Student: The target is the TipAS antibiotic-recognition domain-containing protein from Lactobacillus.

Target sequence: MKNNEKQYGTEIREKYGDAKIDCSNQKFNSLSENEFSHFKELSAEILTELKNLANTTDIKQPAAKHLFDLHKEYLLTLWPKDQYSAEAHKNLAKMYICDKRFSKYYEEGTGNPEAAKTLKAIIDYYA

Starting minibinder: MSEEERNRRILRRVKRLLRLYEASGESFESFRDFIDEVVDDGEPDEDNDFVKIVLYAVAAASQQ

This is the structural model for those sequences.
Amino acid sequence: MKNNEKQYGTEIREKYGDAKIDCSNQKFNSLSENEFSHFKELSAEILTELKNLANTTDIKQPAAKHLFDLHKEYLLTLWPKDQYSAEAHKNLAKMYICDKRFSKYYEEGTGNPEAAKTLKAIIDYYA
Amino acid sequence: MSEEERNRRILRRVKRLLRLYEASGESFESFRDFIDEVVDDGEPDEDNDFVKIVLYAVAAASQQ
């Protein structure tokens, strides 16, 4: 199916109207272009650090703590502060193993099939 | 295309898709199918995987 994003946008707007599309609860909708540019750099740094940590057995090393701090900053950019918690962070990390759409991003971005498991282990330890 | 233009395009795309998800009233499971149908079945784009991981993260938080 081609142009699915445009088709779904038209269908939803016709059915629900524009007022239902603009949800004020989403922090992402308020991000500036500069904030998003920083978020893109952060995302690339996370993949680089995760690639360097691939196949590690030592999740206590300083580089692993650094990766956790980067990923926490990643989520604090996307989530309202009152929605962030250690438990919410760990719940998202659980999806990294159980949902291939999450795990594919990290595994292909690092070239390592263990990347999502490594990231989850790090998040579980430091969160 | 400049890095600024690419970032602007991705930002607009993620915002548009979030609005569609919220307007649909669908569950998170249905949103995963929505992503497959709209992003993966559409035109190939080097940013598709990034767009999906951001969408999943935002949507997953709101499902708690």

All structures and binding effects here are computed predictions, not laboratory measurements.

In the first trial, consider two binder swaps, N to M at position 7 and L to V at position 11. Do they raise, lower or preserve binding?

Tutor: They sharply lower predicted binding. Both sit in the binder's first helix. Methionine cannot make N7's hydrogen bond to target K40, and the shorter valine keeps target F28 and F36 but no longer reaches E33. Either could be responsible, and we keep the starting design.

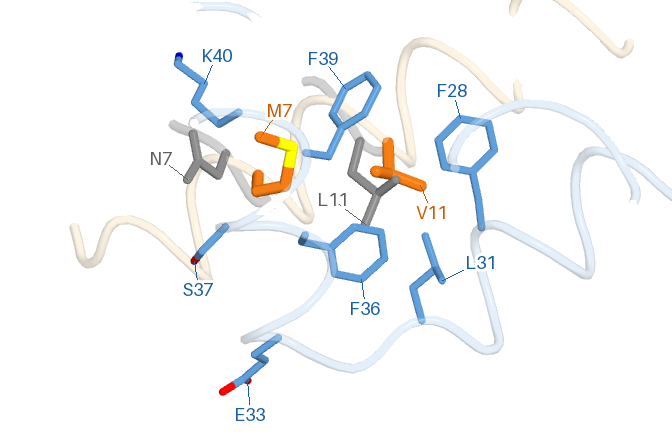
Swaps at positions 7 and 11 near target F28, E33, F36 and K40, with old side chains gray, new ones orange and target residues blue. Throughout, dashed lines are the polar contacts of just the one model drawn; the text counts only contacts that most of the models share.

Student: Do E to V at position 37, I to K at position 53 and Q to E at position 64 improve binding?

Tutor: No, predicted binding is much worse. Binder I53, in the third helix, lies against target F102, Y105 and Y106. Lysine hydrogen-bonds to target S43 and Y105 but leaves F102, and burying a charge among rings is probably costly. Position 64 also loses its hydrogen bond to target N91, while position 37 has little contact to lose.

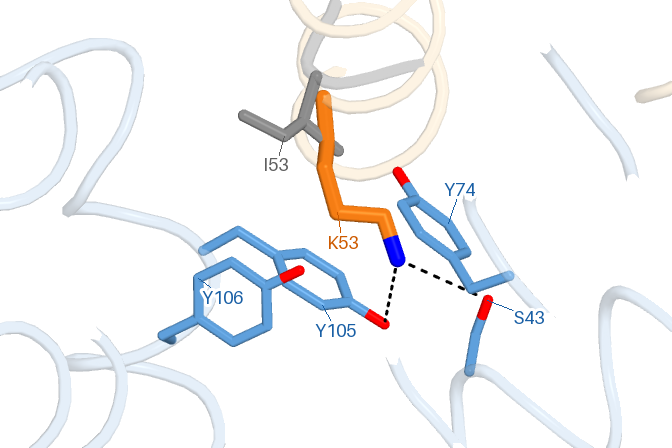
I to K at position 53 near target S43, Y105 and Y106, with the old binder overlaid on the new pose.

Student: Would a variant with L to H at position 11 and D to E at position 49 outcompete the best design so far?

Tutor: Plausibly not; they look evenly matched in the predictions. Histidine keeps leucine's contacts and hydrogen-bonds to target E33, while glutamate preserves the salt bridge to target K104. The loss of two salt bridges elsewhere may offset any benefit. Neither swap is kept.

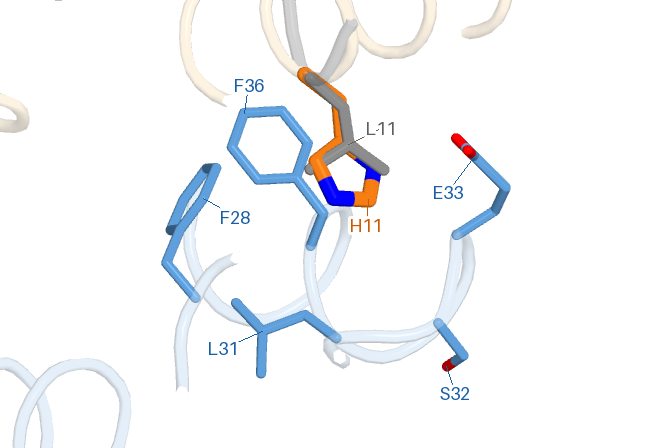
L to H at position 11 beside target F28, E33 and F36.

Student: With A to Q at position 23 and V to P at position 58, does the binder gain or lose affinity?

Tutor: It is predicted to lose a great deal, and cannot be placed reliably on the target. Binder A23 only grazes the target, whereas V58 rests on target L78. Proline lacks the backbone hydrogen a helix needs, so disruption of the third helix is my tentative explanation.

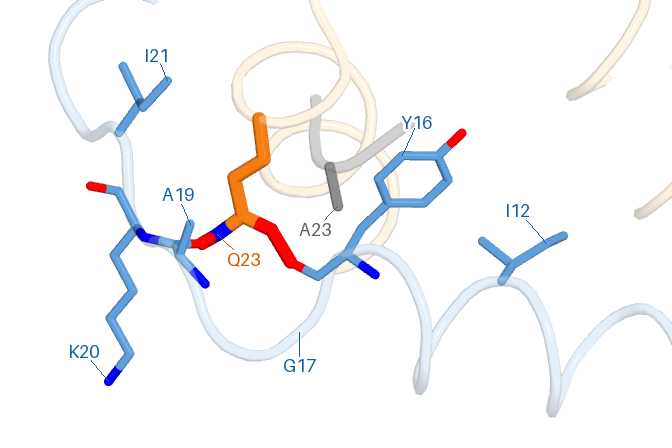
A to Q at position 23 near target I12 and Y16.

Student: Assess whether R to N at position 16 and Y to R at position 21 damage binding.

Tutor: They don't; predicted binding improves, and this becomes the best design so far. Position 16 gives up a salt bridge to target E5, but R21 lies against target I21, where tyrosine had no lasting contact. Binder F28 also gains target M95, and binder V58 gains target S24. The added packing may outweigh the lost charge pair.

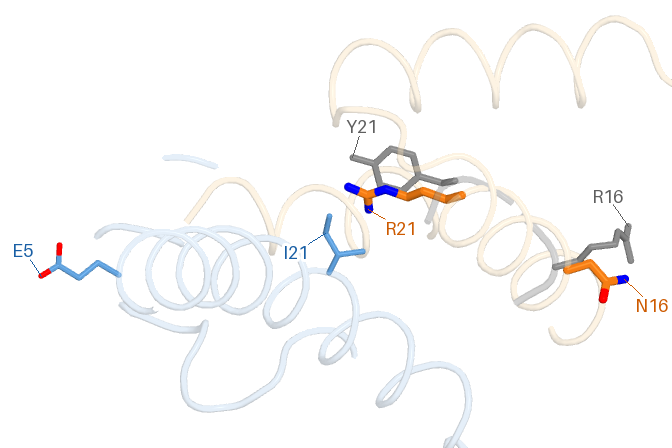
Swaps at positions 16 and 21 with target E5 and I21.

Student: Do R to G at position 21, V to I at position 54 and A to L at position 61 make a better or a worse binder?

Tutor: A worse one, as modelled. Glycine gives up target I21 and may loosen the first helix. Isoleucine touches the same target rings as valine, F28 and F39, and leucine adds target Q83 to W79. The binder shifts, so the blame is hard to assign.

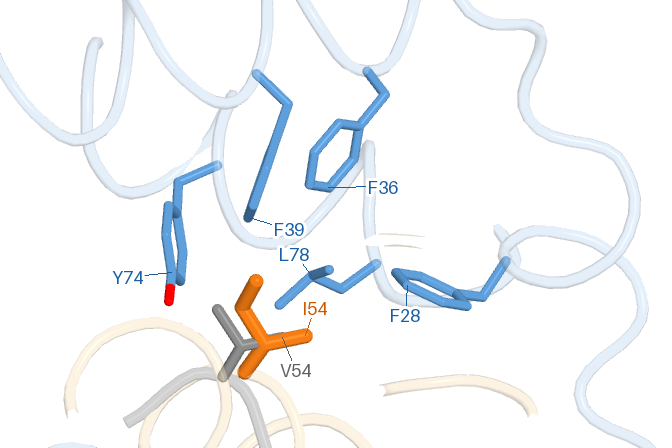
V to I at position 54 near target F28 and F39.

Student: Consider K to E at position 15 and A to V at position 61. Does binding rise, fall or hold?

Tutor: It falls steeply in the prediction. Binder K15 lies along target F28 and hydrogen-bonds to the backbone of N29; glutamate only touches N29. Valine adds target Q83, but the binder shifts again, perhaps because the space beside target W79 suits a smaller residue.

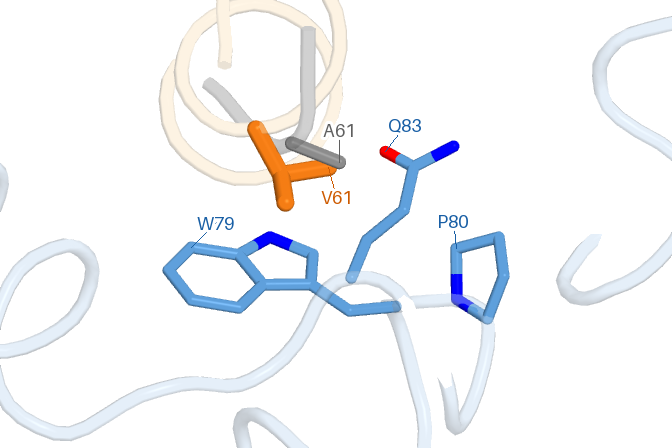
A to V at position 61 near target W79 and Q83, with the old binder overlaid on the new pose.

Student: Do I to M at position 53 and Y to R at position 56 improve binding?

Tutor: No, they are predicted to be roughly neutral, and are not kept. Methionine adds target Y106 to F102 and Y105. Arginine retains tyrosine's contacts but puts a positive charge beside target R101, so a gain and a penalty may cancel.

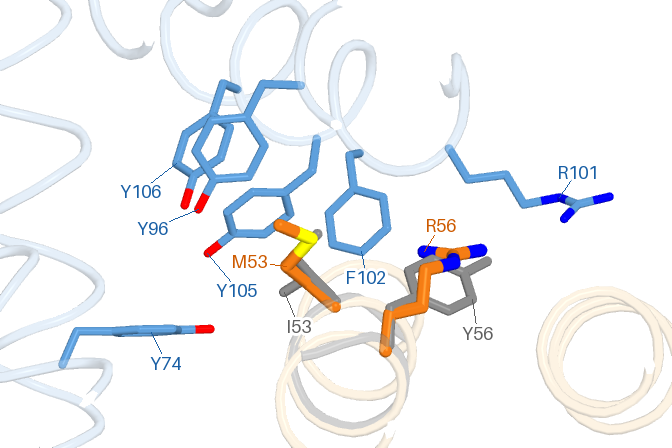
Swaps at positions 53 and 56 near target R101, F102, Y105 and Y106.

Student: Would N to D at position 7, I to M at position 53 and A to T at position 57 outcompete the best design so far?

Tutor: Yes, the predictions suggest so, and all three carry forward. Aspartate turns the hydrogen bond with target K40 into a salt bridge. Flexible, nonpolar methionine reaches target Y96 and Y106 as well as F102 and Y105. Threonine adds packing on target L78 and keeps the backbone hydrogen bond to W79. No single swap can claim the gain.

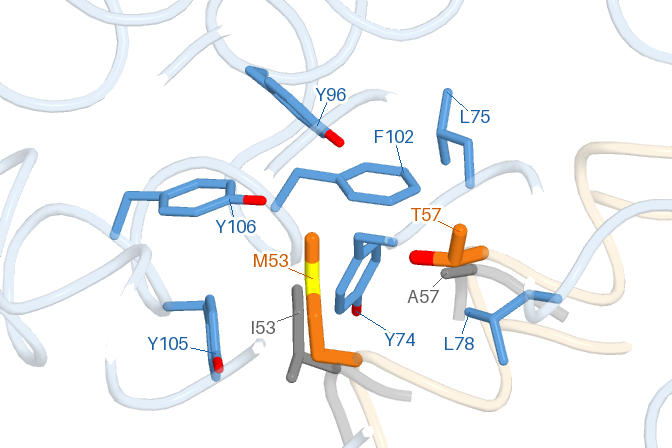
Swaps at positions 53 and 57 near target L78, Y96, F102 and Y106.

Student: With R to Q at position 8 and Q to M at position 64, is affinity gained or lost?

Tutor: Neither; predicted affinity is conserved, and the best design so far stands. Glutamine replaces the salt bridge to target E33 with a hydrogen bond. At the binder's tail, methionine adds target N91, L92 and M95, though a backbone hydrogen bond to K20 goes. The extra contact brings no evident net benefit.

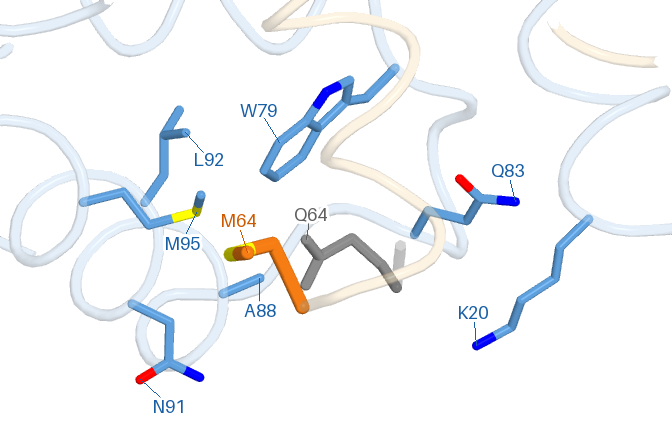
Q to M at position 64 near target W79, A88, L92 and M95.

Student: Assess whether G to I at position 25 and D to W at position 49 damage binding.

Tutor: They do; predicted binding suffers badly. Tryptophan removes a negative charge near target E108 and lies against R101 and K104, while isoleucine finds no stable partner. These contacts don't explain the drop, though the binder's loop may need glycine's flexibility.

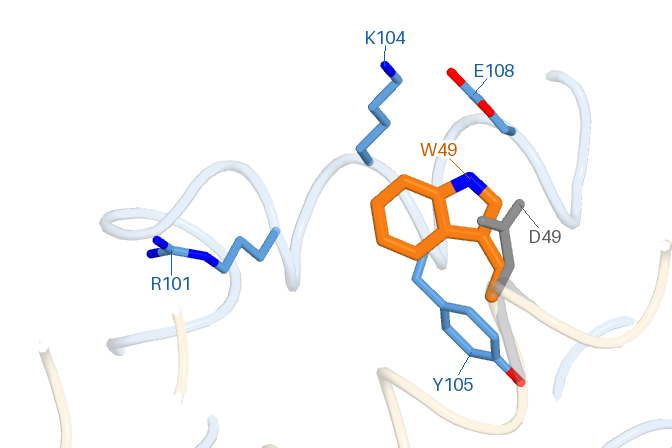
D to W at position 49 near target R101, K104 and E108, with the old binder overlaid on the new pose.

Student: Do F to V at position 50, V to N at position 58 and S to N at position 62 make the binder better or worse?

Tutor: Far worse, by prediction. Binder F50 sits against target F36, F39, K40 and S43, and valine scarcely reaches that patch. N58 trades packing on target S24 and L78 for a hydrogen bond to the L78 backbone, and N62 holds nothing. The binder shifts, probably because it loses nonpolar support.

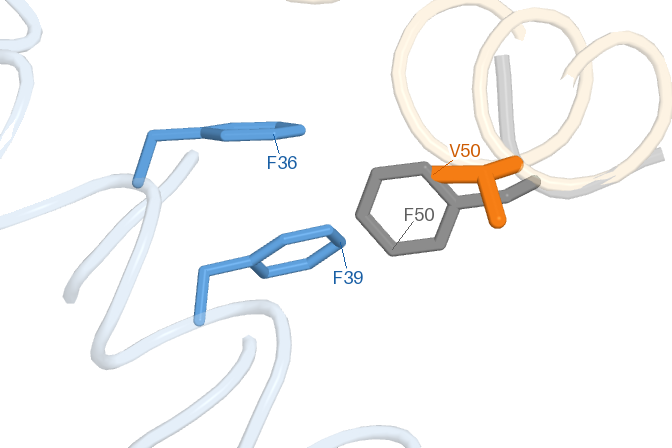
F to V at position 50 near target F36 and F39, with the old binder overlaid on the new pose.

Student: Consider I to V at position 10, M to P at position 53 and A to G at position 61. Do they raise, lower or preserve binding?

Tutor: They greatly lower computed binding. Valine loses target K40, proline retains only Y105 of the target's aromatic cluster, and glycine hardly meets target W79. Proline and glycine may also destabilize the third helix.

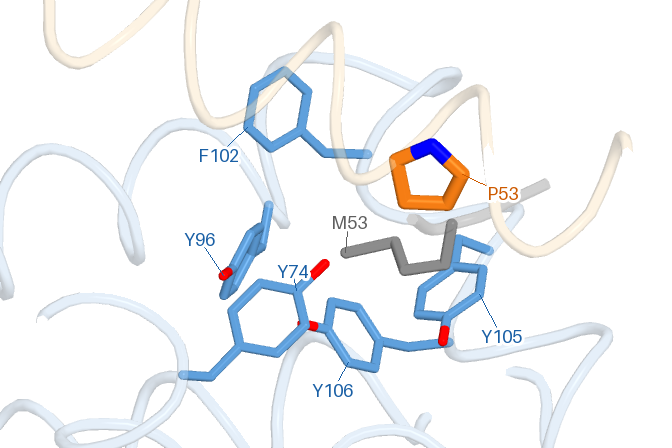
M to P at position 53 near target Y96, F102, Y105 and Y106.

Student: Do R to H at position 6 and A to G at position 61 improve binding?

Tutor: No, predicted binding worsens. Histidine removes a positive charge near target K40, which ought to help. Glycine, however, gives up alanine's packing on target W79, and binder Q64 loses that ring too. That makes glycine the likelier cause.

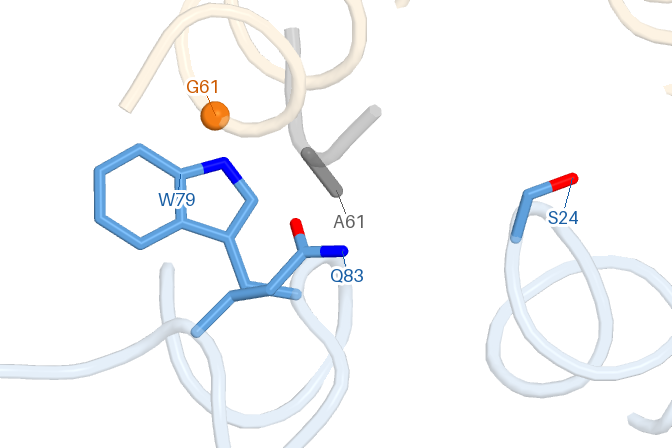
A to G at position 61 near target W79 and Q83.

Student: Would I to F at position 10 and R to Y at position 32 outcompete the best design so far?

Tutor: No, that variant is expected to lose. Phenylalanine keeps target F36 but loses K40. In the second helix, tyrosine gains target F102 and drops the salt bridge to D99. The binder shifts and its F28 leaves target M95 and F102, so the new rings may fit poorly.

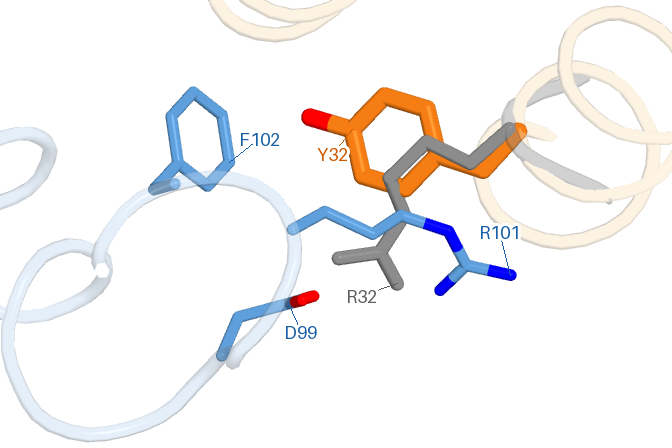
R to Y at position 32 near target D99, R101 and F102, with the old binder overlaid on the new pose.

Student: With R to L at position 32, M to I at position 53 and T to A at position 57, does the binder gain or lose affinity?

Tutor: It loses heavily in the prediction, and its position shifts. Leucine cannot pair with target D99, isoleucine loses target Y96 and Y106, and alanine loses target L78. Undoing two third-helix swaps from an earlier gain suggests their packing matters, though position 32 changes too.

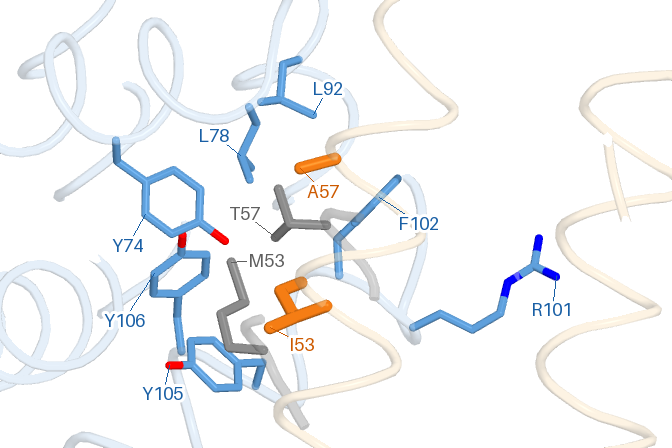
Swaps at positions 53 and 57 near target L78, F102, Y105 and Y106.

Student: Assess whether D to N at position 7 and A to E at position 23 damage binding.

Tutor: They don't; modelled binding improves, giving a new best design so far. Asparagine returns to a hydrogen bond with target K40, and E23 makes no persistent target contact. The contacts don't explain the gain, but the salt bridge at position 7 appears dispensable.

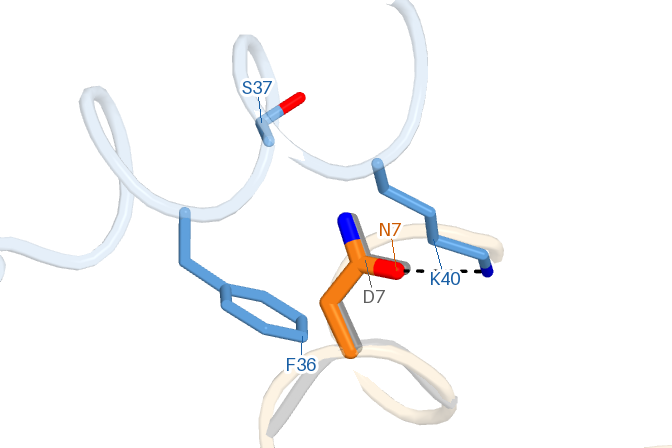
D to N at position 7 beside target F36 and K40.

Student: Do R to L at position 32 and S to A at position 62 make a better or a worse binder?

Tutor: Neither; predicted binding stays comparable, so they are not kept. Leucine loses the salt bridge to target D99 but still touches R101, without the repulsion between like charges. Alanine adds target I21 to K20. This tolerance suggests the earlier large loss involving L32 owes more to positions 53 and 57.

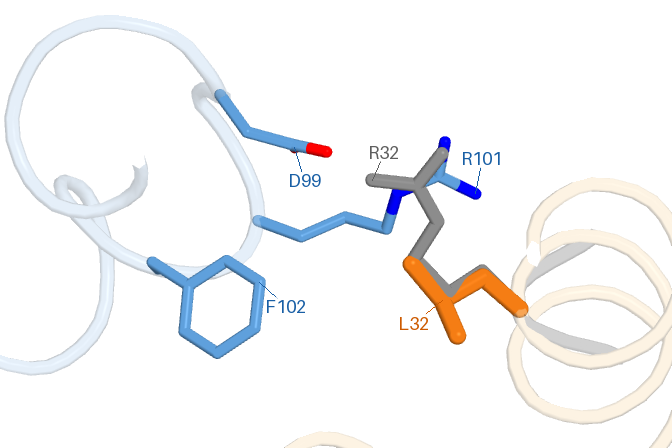
R to L at position 32 near target D99 and R101.

Student: Which design is best overall, and what does this target want?

Tutor: The best carries N16, R21, E23, M53 and T57, with position 7 back to N. It is predicted to bind far better than the start, with a confidently modelled interface.

Final sequence: MSEEERNRRILRRVKNLLRLREESGESFESFRDFIDEVVDDGEPDEDNDFVKMVLYTVAAASQQ

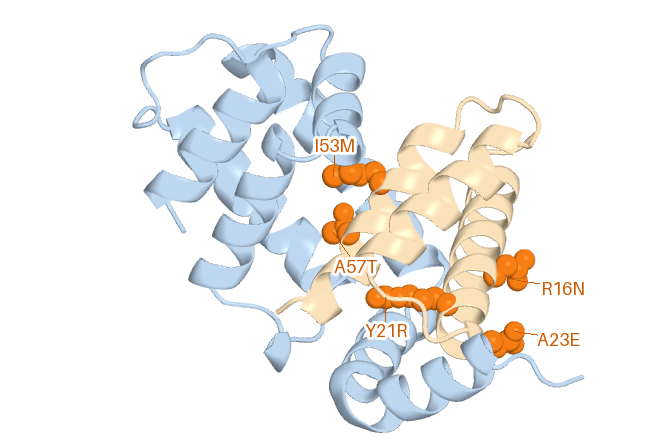
The final complex, with the target pale blue, the binder pale orange and side chains that differ from the start as orange spheres.

Tutor: The predictions favor close, mostly nonpolar packing from the third helix, although no swap is tested alone. They favor a large aromatic at binder position 50 against target F36 and F39, and methionine at 53 among target Y96, F102, Y105 and Y106. Binder T57 and V58 cover target L78, and a small alanine at 61 suits target W79.

In the first helix, they favor I10 against target F36, leucine or histidine at 11, and the long side chains of K15 and R21 against target F28 and I21. Salt bridges from binder positions 7, 8, 16 and 32 look negotiable.

They disfavor proline in the third helix, a charge at 53, a small residue at 50, glycine or extra bulk at 61, and probably replacing the loop glycine at 25.